The target was a bacterial mRNA interferase.

Target sequence: MTDFKQRDIYWIDLEPTKGAETRKLRPCVIIQSDLVNVQSRTVIVAPLLLQHKPWPFAVNLEPTEKNGLDKDRHINLKQLRAVDISRIGKKQGRLENRYKDPIKAALMIIFDL

Starting antibody Fv, with heavy (HC) and light (LC) chains each numbered sequentially: VH: QVQLVQSGAEVKKPGSSVKVSCKASGYTFTSGNIEWVRQAPGQGLEWMGIIYTGDGDTDYNQRFKGRVTITADESTSTAYMELSSLRSEDTAVYYCARSPPKAPSYYDLWGQGTLVTVSS VL: DIVMTQTPLSLSVTPGQPASISCRSSQSLVSDDGYGFLHWYLQKPGQSPQLLIYEISKRASGVPDRFSGSGSGTDFTLKISRVEAEDVGVYYCMQSRYRSDTFGQGTKLEIK

Structure prediction before any mutation:
Amino acid sequence: MTDFKQRDIYWIDLEPTKGAETRKLRPCVIIQSDLVNVQSRTVIVAPLLLQHKPWPFAVNLEPTEKNGLDKDRHINLKQLRAVDISRIGKKQGRLENRYKDPIKAALMIIFDL
Amino acid sequence: QVQLVQSGAEVKKPGSSVKVSCKASGYTFTSGNIEWVRQAPGQGLEWMGIIYTGDGDTDYNQRFKGRVTITADESTSTAYMELSSLRSEDTAVYYCARSPPKAPSYYDLWGQGTLVTVSS
Amino acid sequence: DIVMTQTPLSLSVTPGQPASISCRSSQSLVSDDGYGFLHWYLQKPGQSPQLLIYEISKRASGVPDRFSGSGSGTDFTLKISRVEAEDVGVYYCMQSRYRSDTFGQGTKLEIK
């Protein structure tokens, strides 16, 4: 059984069925700590949306071989979501460790911490 | 040159296990994932699972749940697929194939296939 | 699992004539970002499958330009503009959007 690790990037269907027949598959990054990934059927993720954004809470990503992206994106941490592992598709890559601090900073802004 | 070479054909009894090897050469082993596909005689193709060679993660077709194990040895550039509790319907040609390290997955290099025959 | 349906299941073509193979999926195989998760393989008699078309329309290395792929959403087509004797075999579409890859049933192409 695949162990979903922090900073792994997977294709995940995040959209609810409102708008009913439309299914959207997006690359998402696993945000939760590996320490909480024990015997859970859910994982906490954030979508990787197209383009860089100038917002202080946007974590802008550059394509690399390791992360497997081929377009500029940003992590949308305002759309954190717990998803059932059945929604998780193919692995795209893994986010570089250098983004841990930007993600932390963005979350601190979003939650006023 | 760039190739995947599989172990030879095997004849097995029901209830036993088989382990097929897949040796990569001519490229860096971790620059591509290894996927396993089987084909029963006169039938189509059925995906069995993947090993992500970069970090050793695996994923399996739910139909083989608990019977298939995929491993890799980076030092020998070799992937392995083991299928346990063999049944006659497991008689098939087993292929390994390389896919890119990132999605979308498509199989750009195939092994020659390994016939596994399960009979009493 | 995503169901992949190919039509026709067999095809007999006079050399030099065109051929067309359809593949339909039970769910969309194109991402919002334009990635294609639909691929085509040819298995010639007695051989391993070989990649023909990836990401809907991209030809694999060494594949002649008489092969083309098209489609969007759930409907995809492989076309051969002029069938040659070496094109004999079974053609498979495959999706790789979800955790399990799935193949169509195959389309056997023969020369009349």

All structures and binding outcomes here were computed predictions, and none was measured experimentally.

HC p.Ile50Asp, in CDR-H2, was a poorer predicted binder than the starting design. Ile50 had only grazed target Lys90. An aspartate might have paired with that lysine, but the candidate could not be placed reliably on the target, so no contacts explained the result.

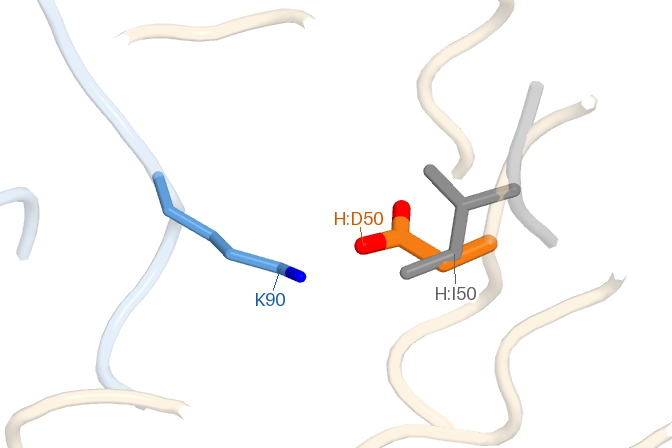
HC p.Ile50Asp beside target Lys90, with the old side chain in gray, the new one in orange and the target in blue. Dashes in these pictures mark polar contacts in a single prediction; only those that persist from model to model count as bonds in the text.

LC p.Arg99Gln, in CDR-L3, had a negative predicted effect. Arg99 had rested against target Phe4, Ile88 and Gly89. The shorter, neutral glutamine may have covered this patch less well, though no dependable pose emerged to show it. The starting design remained the current lead.

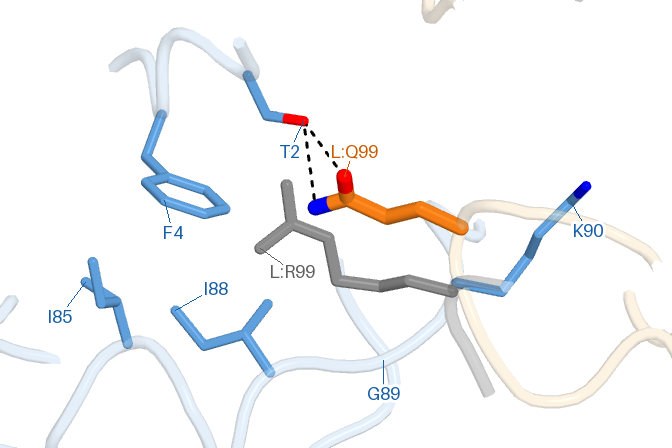
LC p.Arg99Gln with target residues including Phe4, Ile88 and Gly89.

HC p.Ala103Tyr, in CDR-H3, left predicted binding about the same and was not kept. Ala103 had touched target Trp11 and made a backbone hydrogen bond to target Gln92; tyrosine lay against both without that bond. Elsewhere, new hydrogen bonds to target Thr2 may have offset lost packing on target Gly68 and Ile88.

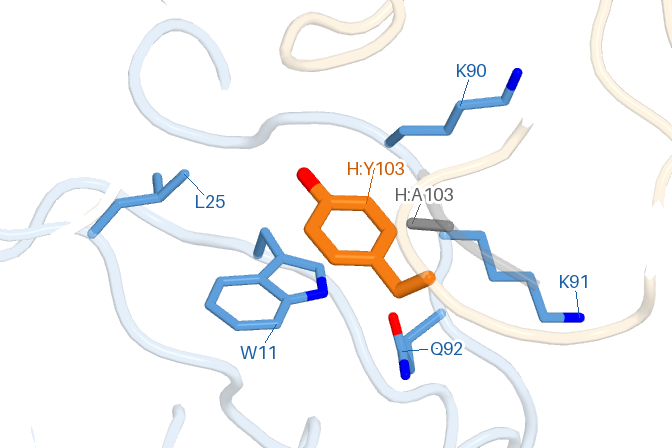
HC p.Ala103Tyr with target residues including Trp11 and Gln92.

With LC p.Asp33Glu, in CDR-L1, the modelled interface improved, and this candidate became the current lead. Aspartate had formed a salt bridge with target Arg73. Glutamate kept it, bridged to target Arg26 as well, packed against target Arg26 and Leu50, and made a backbone hydrogen bond to target Lys71. The extra methylene probably let the same charge reach both arginines.

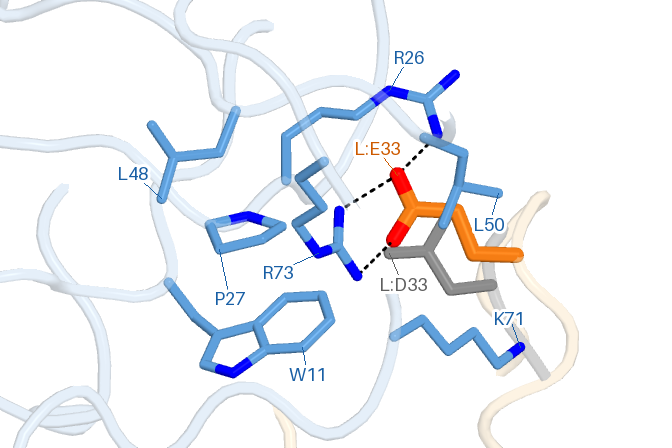
LC p.Asp33Glu with target residues including Arg26, Leu50, Lys71 and Arg73.

HC p.Tyr52Phe, in CDR-H2, was expected to help and was carried forward. The ring stayed against target Lys91 but lost its hydrogen bond to that residue's backbone, and HC Asp55 lost its salt bridge to the same lysine. Meanwhile, HC Pro101 met target Glu65 and LC Tyr35 gained a hydrogen bond to target Arg73. The hydroxyl seemed dispensable, and the benefit may have come from a shift in how the antibody sat.

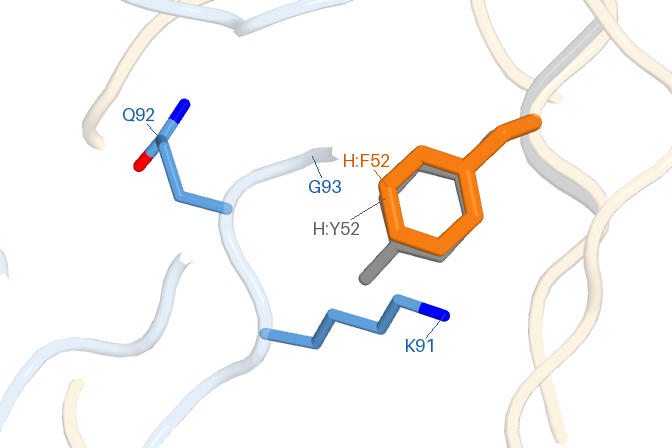
HC p.Tyr52Phe with target Lys91, Gln92 and Gly93, the old binder laid onto the new pose.

The predicted effect of HC p.Gly54Val, also in CDR-H2, was positive, and the substitution joined the current lead. Glycine had made no lasting contact, whereas valine leaned on target Lys66. HC Asp55 formed a salt bridge with that lysine and HC Phe52 extended onto target Gln92 and Gly93, although LC Arg99 left target Ile88. A nonpolar branch against the lysine plausibly helped seat the whole loop.

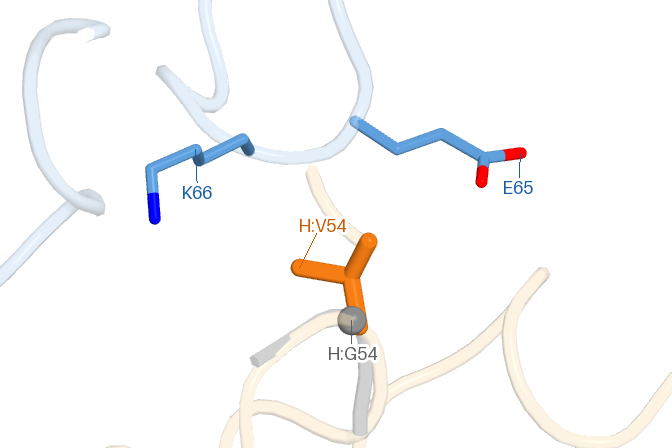
HC p.Gly54Val beside target Glu65 and Lys66.

HC p.Thr30Asn, in CDR-H1, had a neutral predicted effect and was set aside. Threonine and asparagine each only brushed target Glu65, suggesting that the position was too peripheral for this polar exchange to matter.

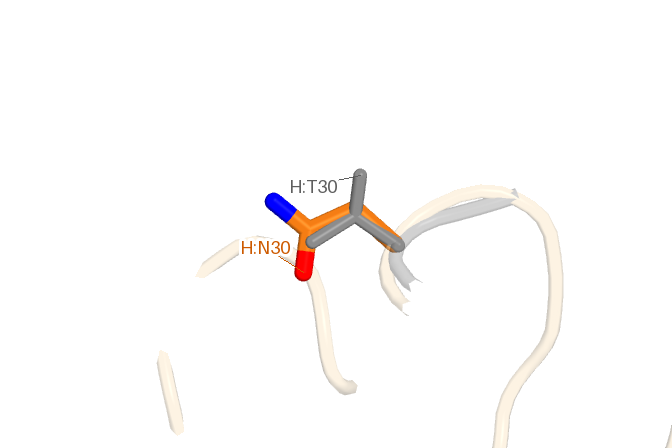
HC p.Thr30Asn, with no target residue close enough to draw.

The modelled interface deteriorated with HC p.Phe52Leu. Leucine retained the CDR-H2 contacts with target Lys91 and Gly93 but not Gln92, and the salt bridge from HC Asp55 to target Lys66 disappeared. Hydrophobicity alone seemed insufficient where a broad, flat ring had spanned this stretch, and Phe52 stayed.

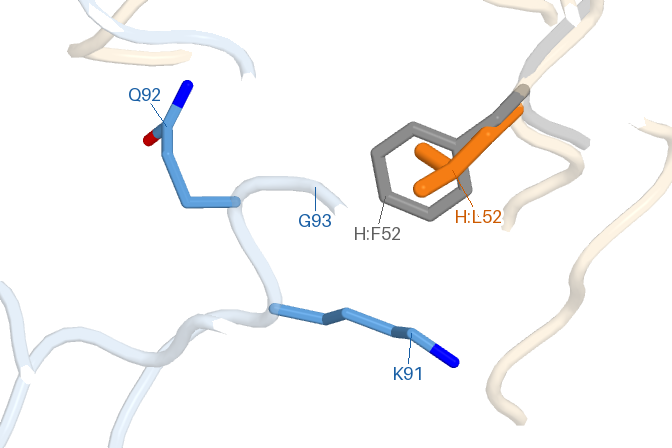
HC p.Phe52Leu beside target Lys91, Gln92 and Gly93.

LC p.Glu33Ile was expected to hurt and was dropped. Isoleucine still touched target Arg26, but gave up glutamate's salt bridges to target Arg26 and Arg73 and its packing on target Leu50. Taken with the aspartate comparison, this suggested that this CDR-L1 position needed both negative charge and reach.

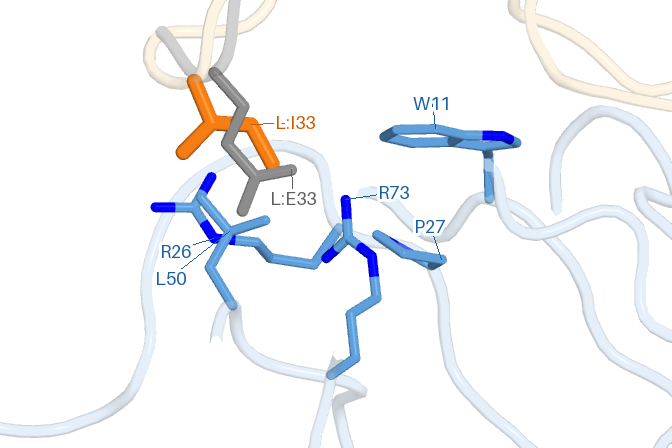
LC p.Glu33Ile with target residues including Arg26, Leu50 and Arg73.

HC p.Thr30Glu made no appreciable difference to predicted binding, and the current lead stood. Like threonine, glutamate hardly reached target Glu65. Even a like charge was tolerated, consistent with a position at the rim of the interface.

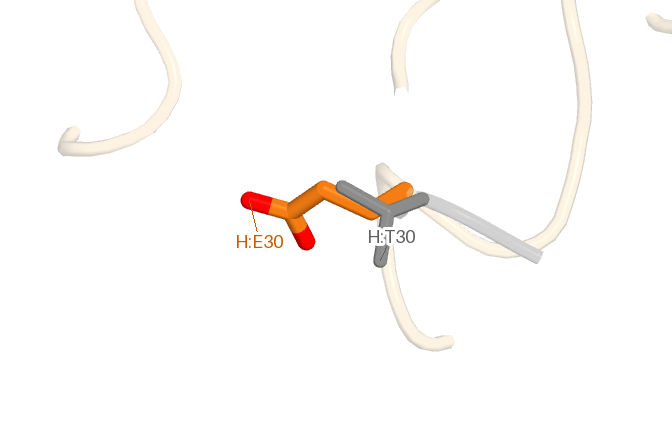
HC p.Thr30Glu, with no target residue near enough to be shown.

LC p.Tyr35Glu, in CDR-L1, gave a poorer predicted binder than the current lead. Tyrosine had packed against target Trp11 and Asp70 and hydrogen-bonded to target Asp70 and Arg73. Glutamate formed a salt bridge with that arginine, but lost the packing and put a negative charge beside the aspartate. The new ion pair apparently could not repay those costs.

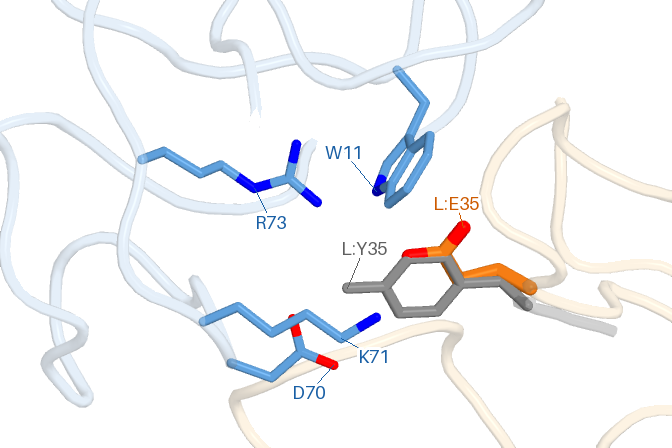
LC p.Tyr35Glu among target Trp11, Asp70, Lys71 and Arg73.

For HC p.Lys102Arg, in CDR-H3, the predicted effect was negligible, so lysine was retained. Both long, positive side chains lay against target Asp70 and seemed interchangeable there. LC Tyr35 lost its hydrogen bond to target Arg73 at no evident cost.

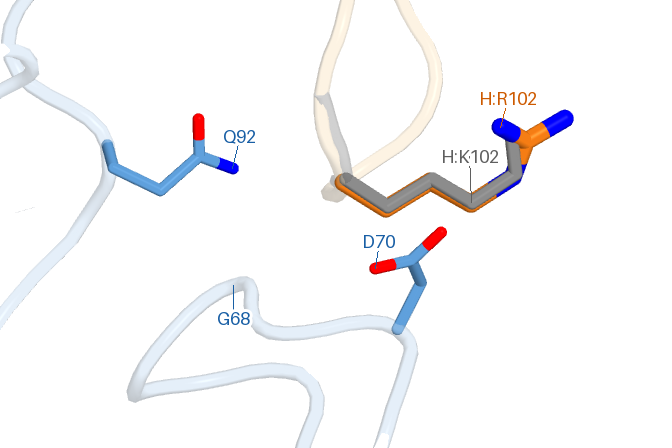
HC p.Lys102Arg near target Gly68, Asp70 and Gln92.

LC p.Ser31Asp, in CDR-L1, had a negative predicted effect and was not adopted. Serine had skimmed target Leu25, and aspartate made only glancing contact with target Trp11 and Leu25. The clearer change was the loss of the salt bridge between LC Arg97 and target Asp13, which the added negative charge may have disturbed.

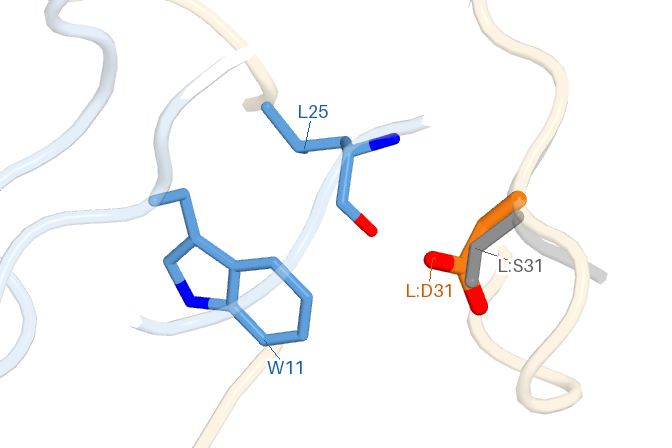
LC p.Ser31Asp beside target Trp11 and Leu25.

After LC p.Phe37Leu, in CDR-L1, the modelled interface deteriorated. Phenylalanine had rested on target Trp11 and Leu25, while leucine held no stable target contact, and LC Glu33 also lost its packing against target Arg26. The smaller side chain probably fell short of this hydrophobic patch, and the ring was kept.

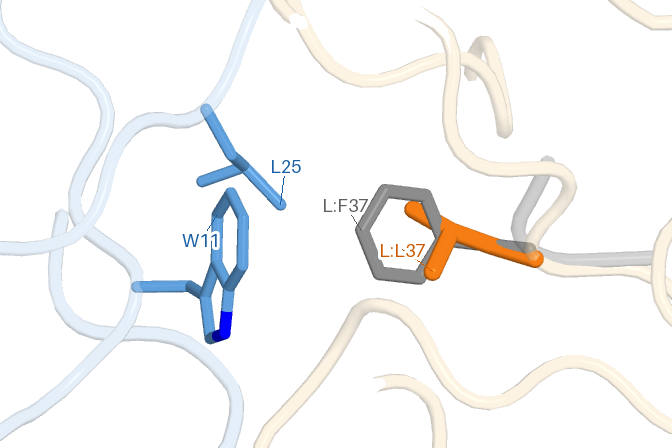
LC p.Phe37Leu with target Trp11 and Leu25.

LC p.Arg97Thr, in CDR-L3, was expected to hurt and went no further. Threonine preserved the packing on target Leu25 and the main-chain hydrogen bond with target Lys90, but lost the salt bridge to target Asp13. New contacts elsewhere, with target Thr64, Ile85 and Lys90, did not compensate. As with LC p.Ser31Asp, the result pointed to the value of that ion pair.

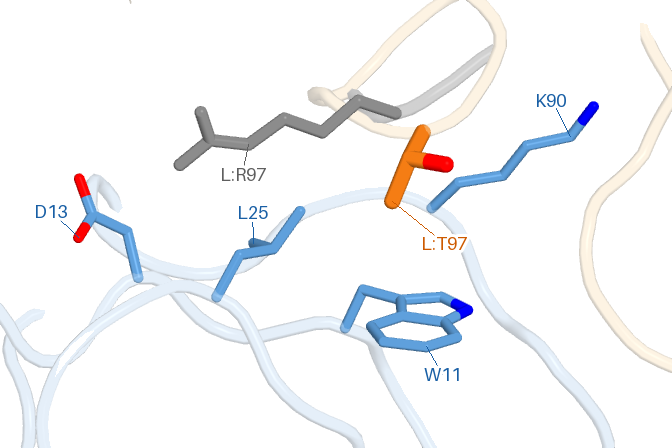
LC p.Arg97Thr among target Trp11, Asp13, Leu25 and Lys90.

HC p.Ala103Gly, in CDR-H3, produced a better predicted binder and became the current lead. Alanine's packing on target Trp11 gave way to backbone hydrogen bonds with target Gln92 and the main chain of target Gly68. Neighbouring HC Lys102 also gained contact with target Thr64 and Glu65. Since bulky tyrosine had been tolerated here in the starting design, glycine's backbone freedom was a likelier explanation than relief of crowding.

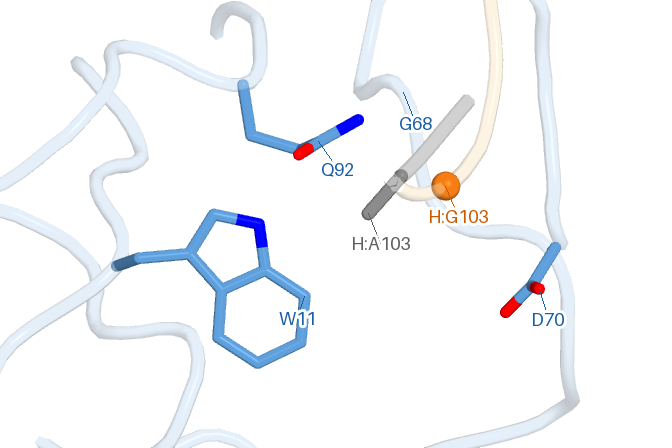
HC p.Ala103Gly among target Trp11, Gly68, Asp70 and Gln92.

The best design of the series combined LC p.Asp33Glu with HC p.Tyr52Phe, p.Gly54Val and p.Ala103Gly. It was a far better predicted binder than the start, and its interface was modelled with confidence.

Final sequence: VH: QVQLVQSGAEVKKPGSSVKVSCKASGYTFTSGNIEWVRQAPGQGLEWMGIIFTVDGDTDYNQRFKGRVTITADESTSTAYMELSSLRSEDTAVYYCARSPPKGPSYYDLWGQGTLVTVSS VL: DIVMTQTPLSLSVTPGQPASISCRSSQSLVSDEGYGFLHWYLQKPGQSPQLLIYEISKRASGVPDRFSGSGSGTDFTLKISRVEAEDVGVYYCMQSRYRSDTFGQGTKLEIK

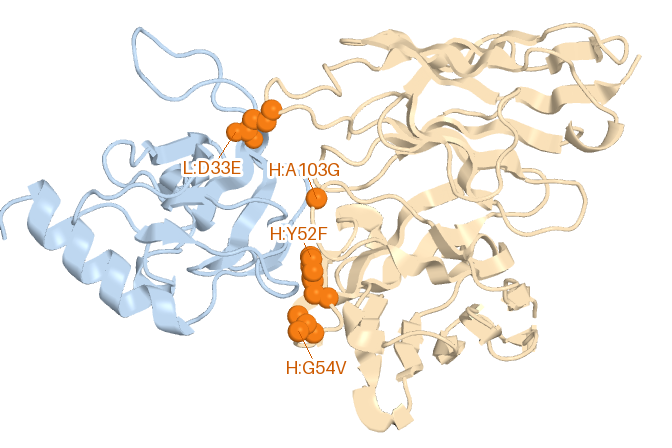
The whole final complex, with the target in pale blue, the binder in pale orange and the side chains that differ from the start as orange spheres.

Against this target, the predictions favored aromatic packing combined with well-placed charges. LC Tyr35 and Phe37 covered the target's Trp11 and Leu25 patch, while HC Phe52 lay along target Lys91 to Gly93, where it outperformed both tyrosine and leucine. LC position 33 called for an acid long enough to reach target Arg26 and Arg73, and LC position 97 for a long, basic side chain facing target Asp13. LC Arg99, which ended up against target Asp3 and Phe4, was also worth keeping. Salt bridges from HC Glu35 and LC Asp101 to target Lys90, and from HC Asp57 to target Lys91, appeared in the final model but were never tested by substitution.

In the heavy-chain loops, the predictions preferred a compact nonpolar side chain at position 54, against target Lys66, and glycine at 103, beside a long, positive residue at 102. HC position 30 was indifferent to the substitutions tried. The changes to avoid were trading interface rings for leucine, removing the charges at LC 33, 97 or 99, and introducing acids at HC 50, LC 31 or LC 35, even where a basic target residue lay nearby.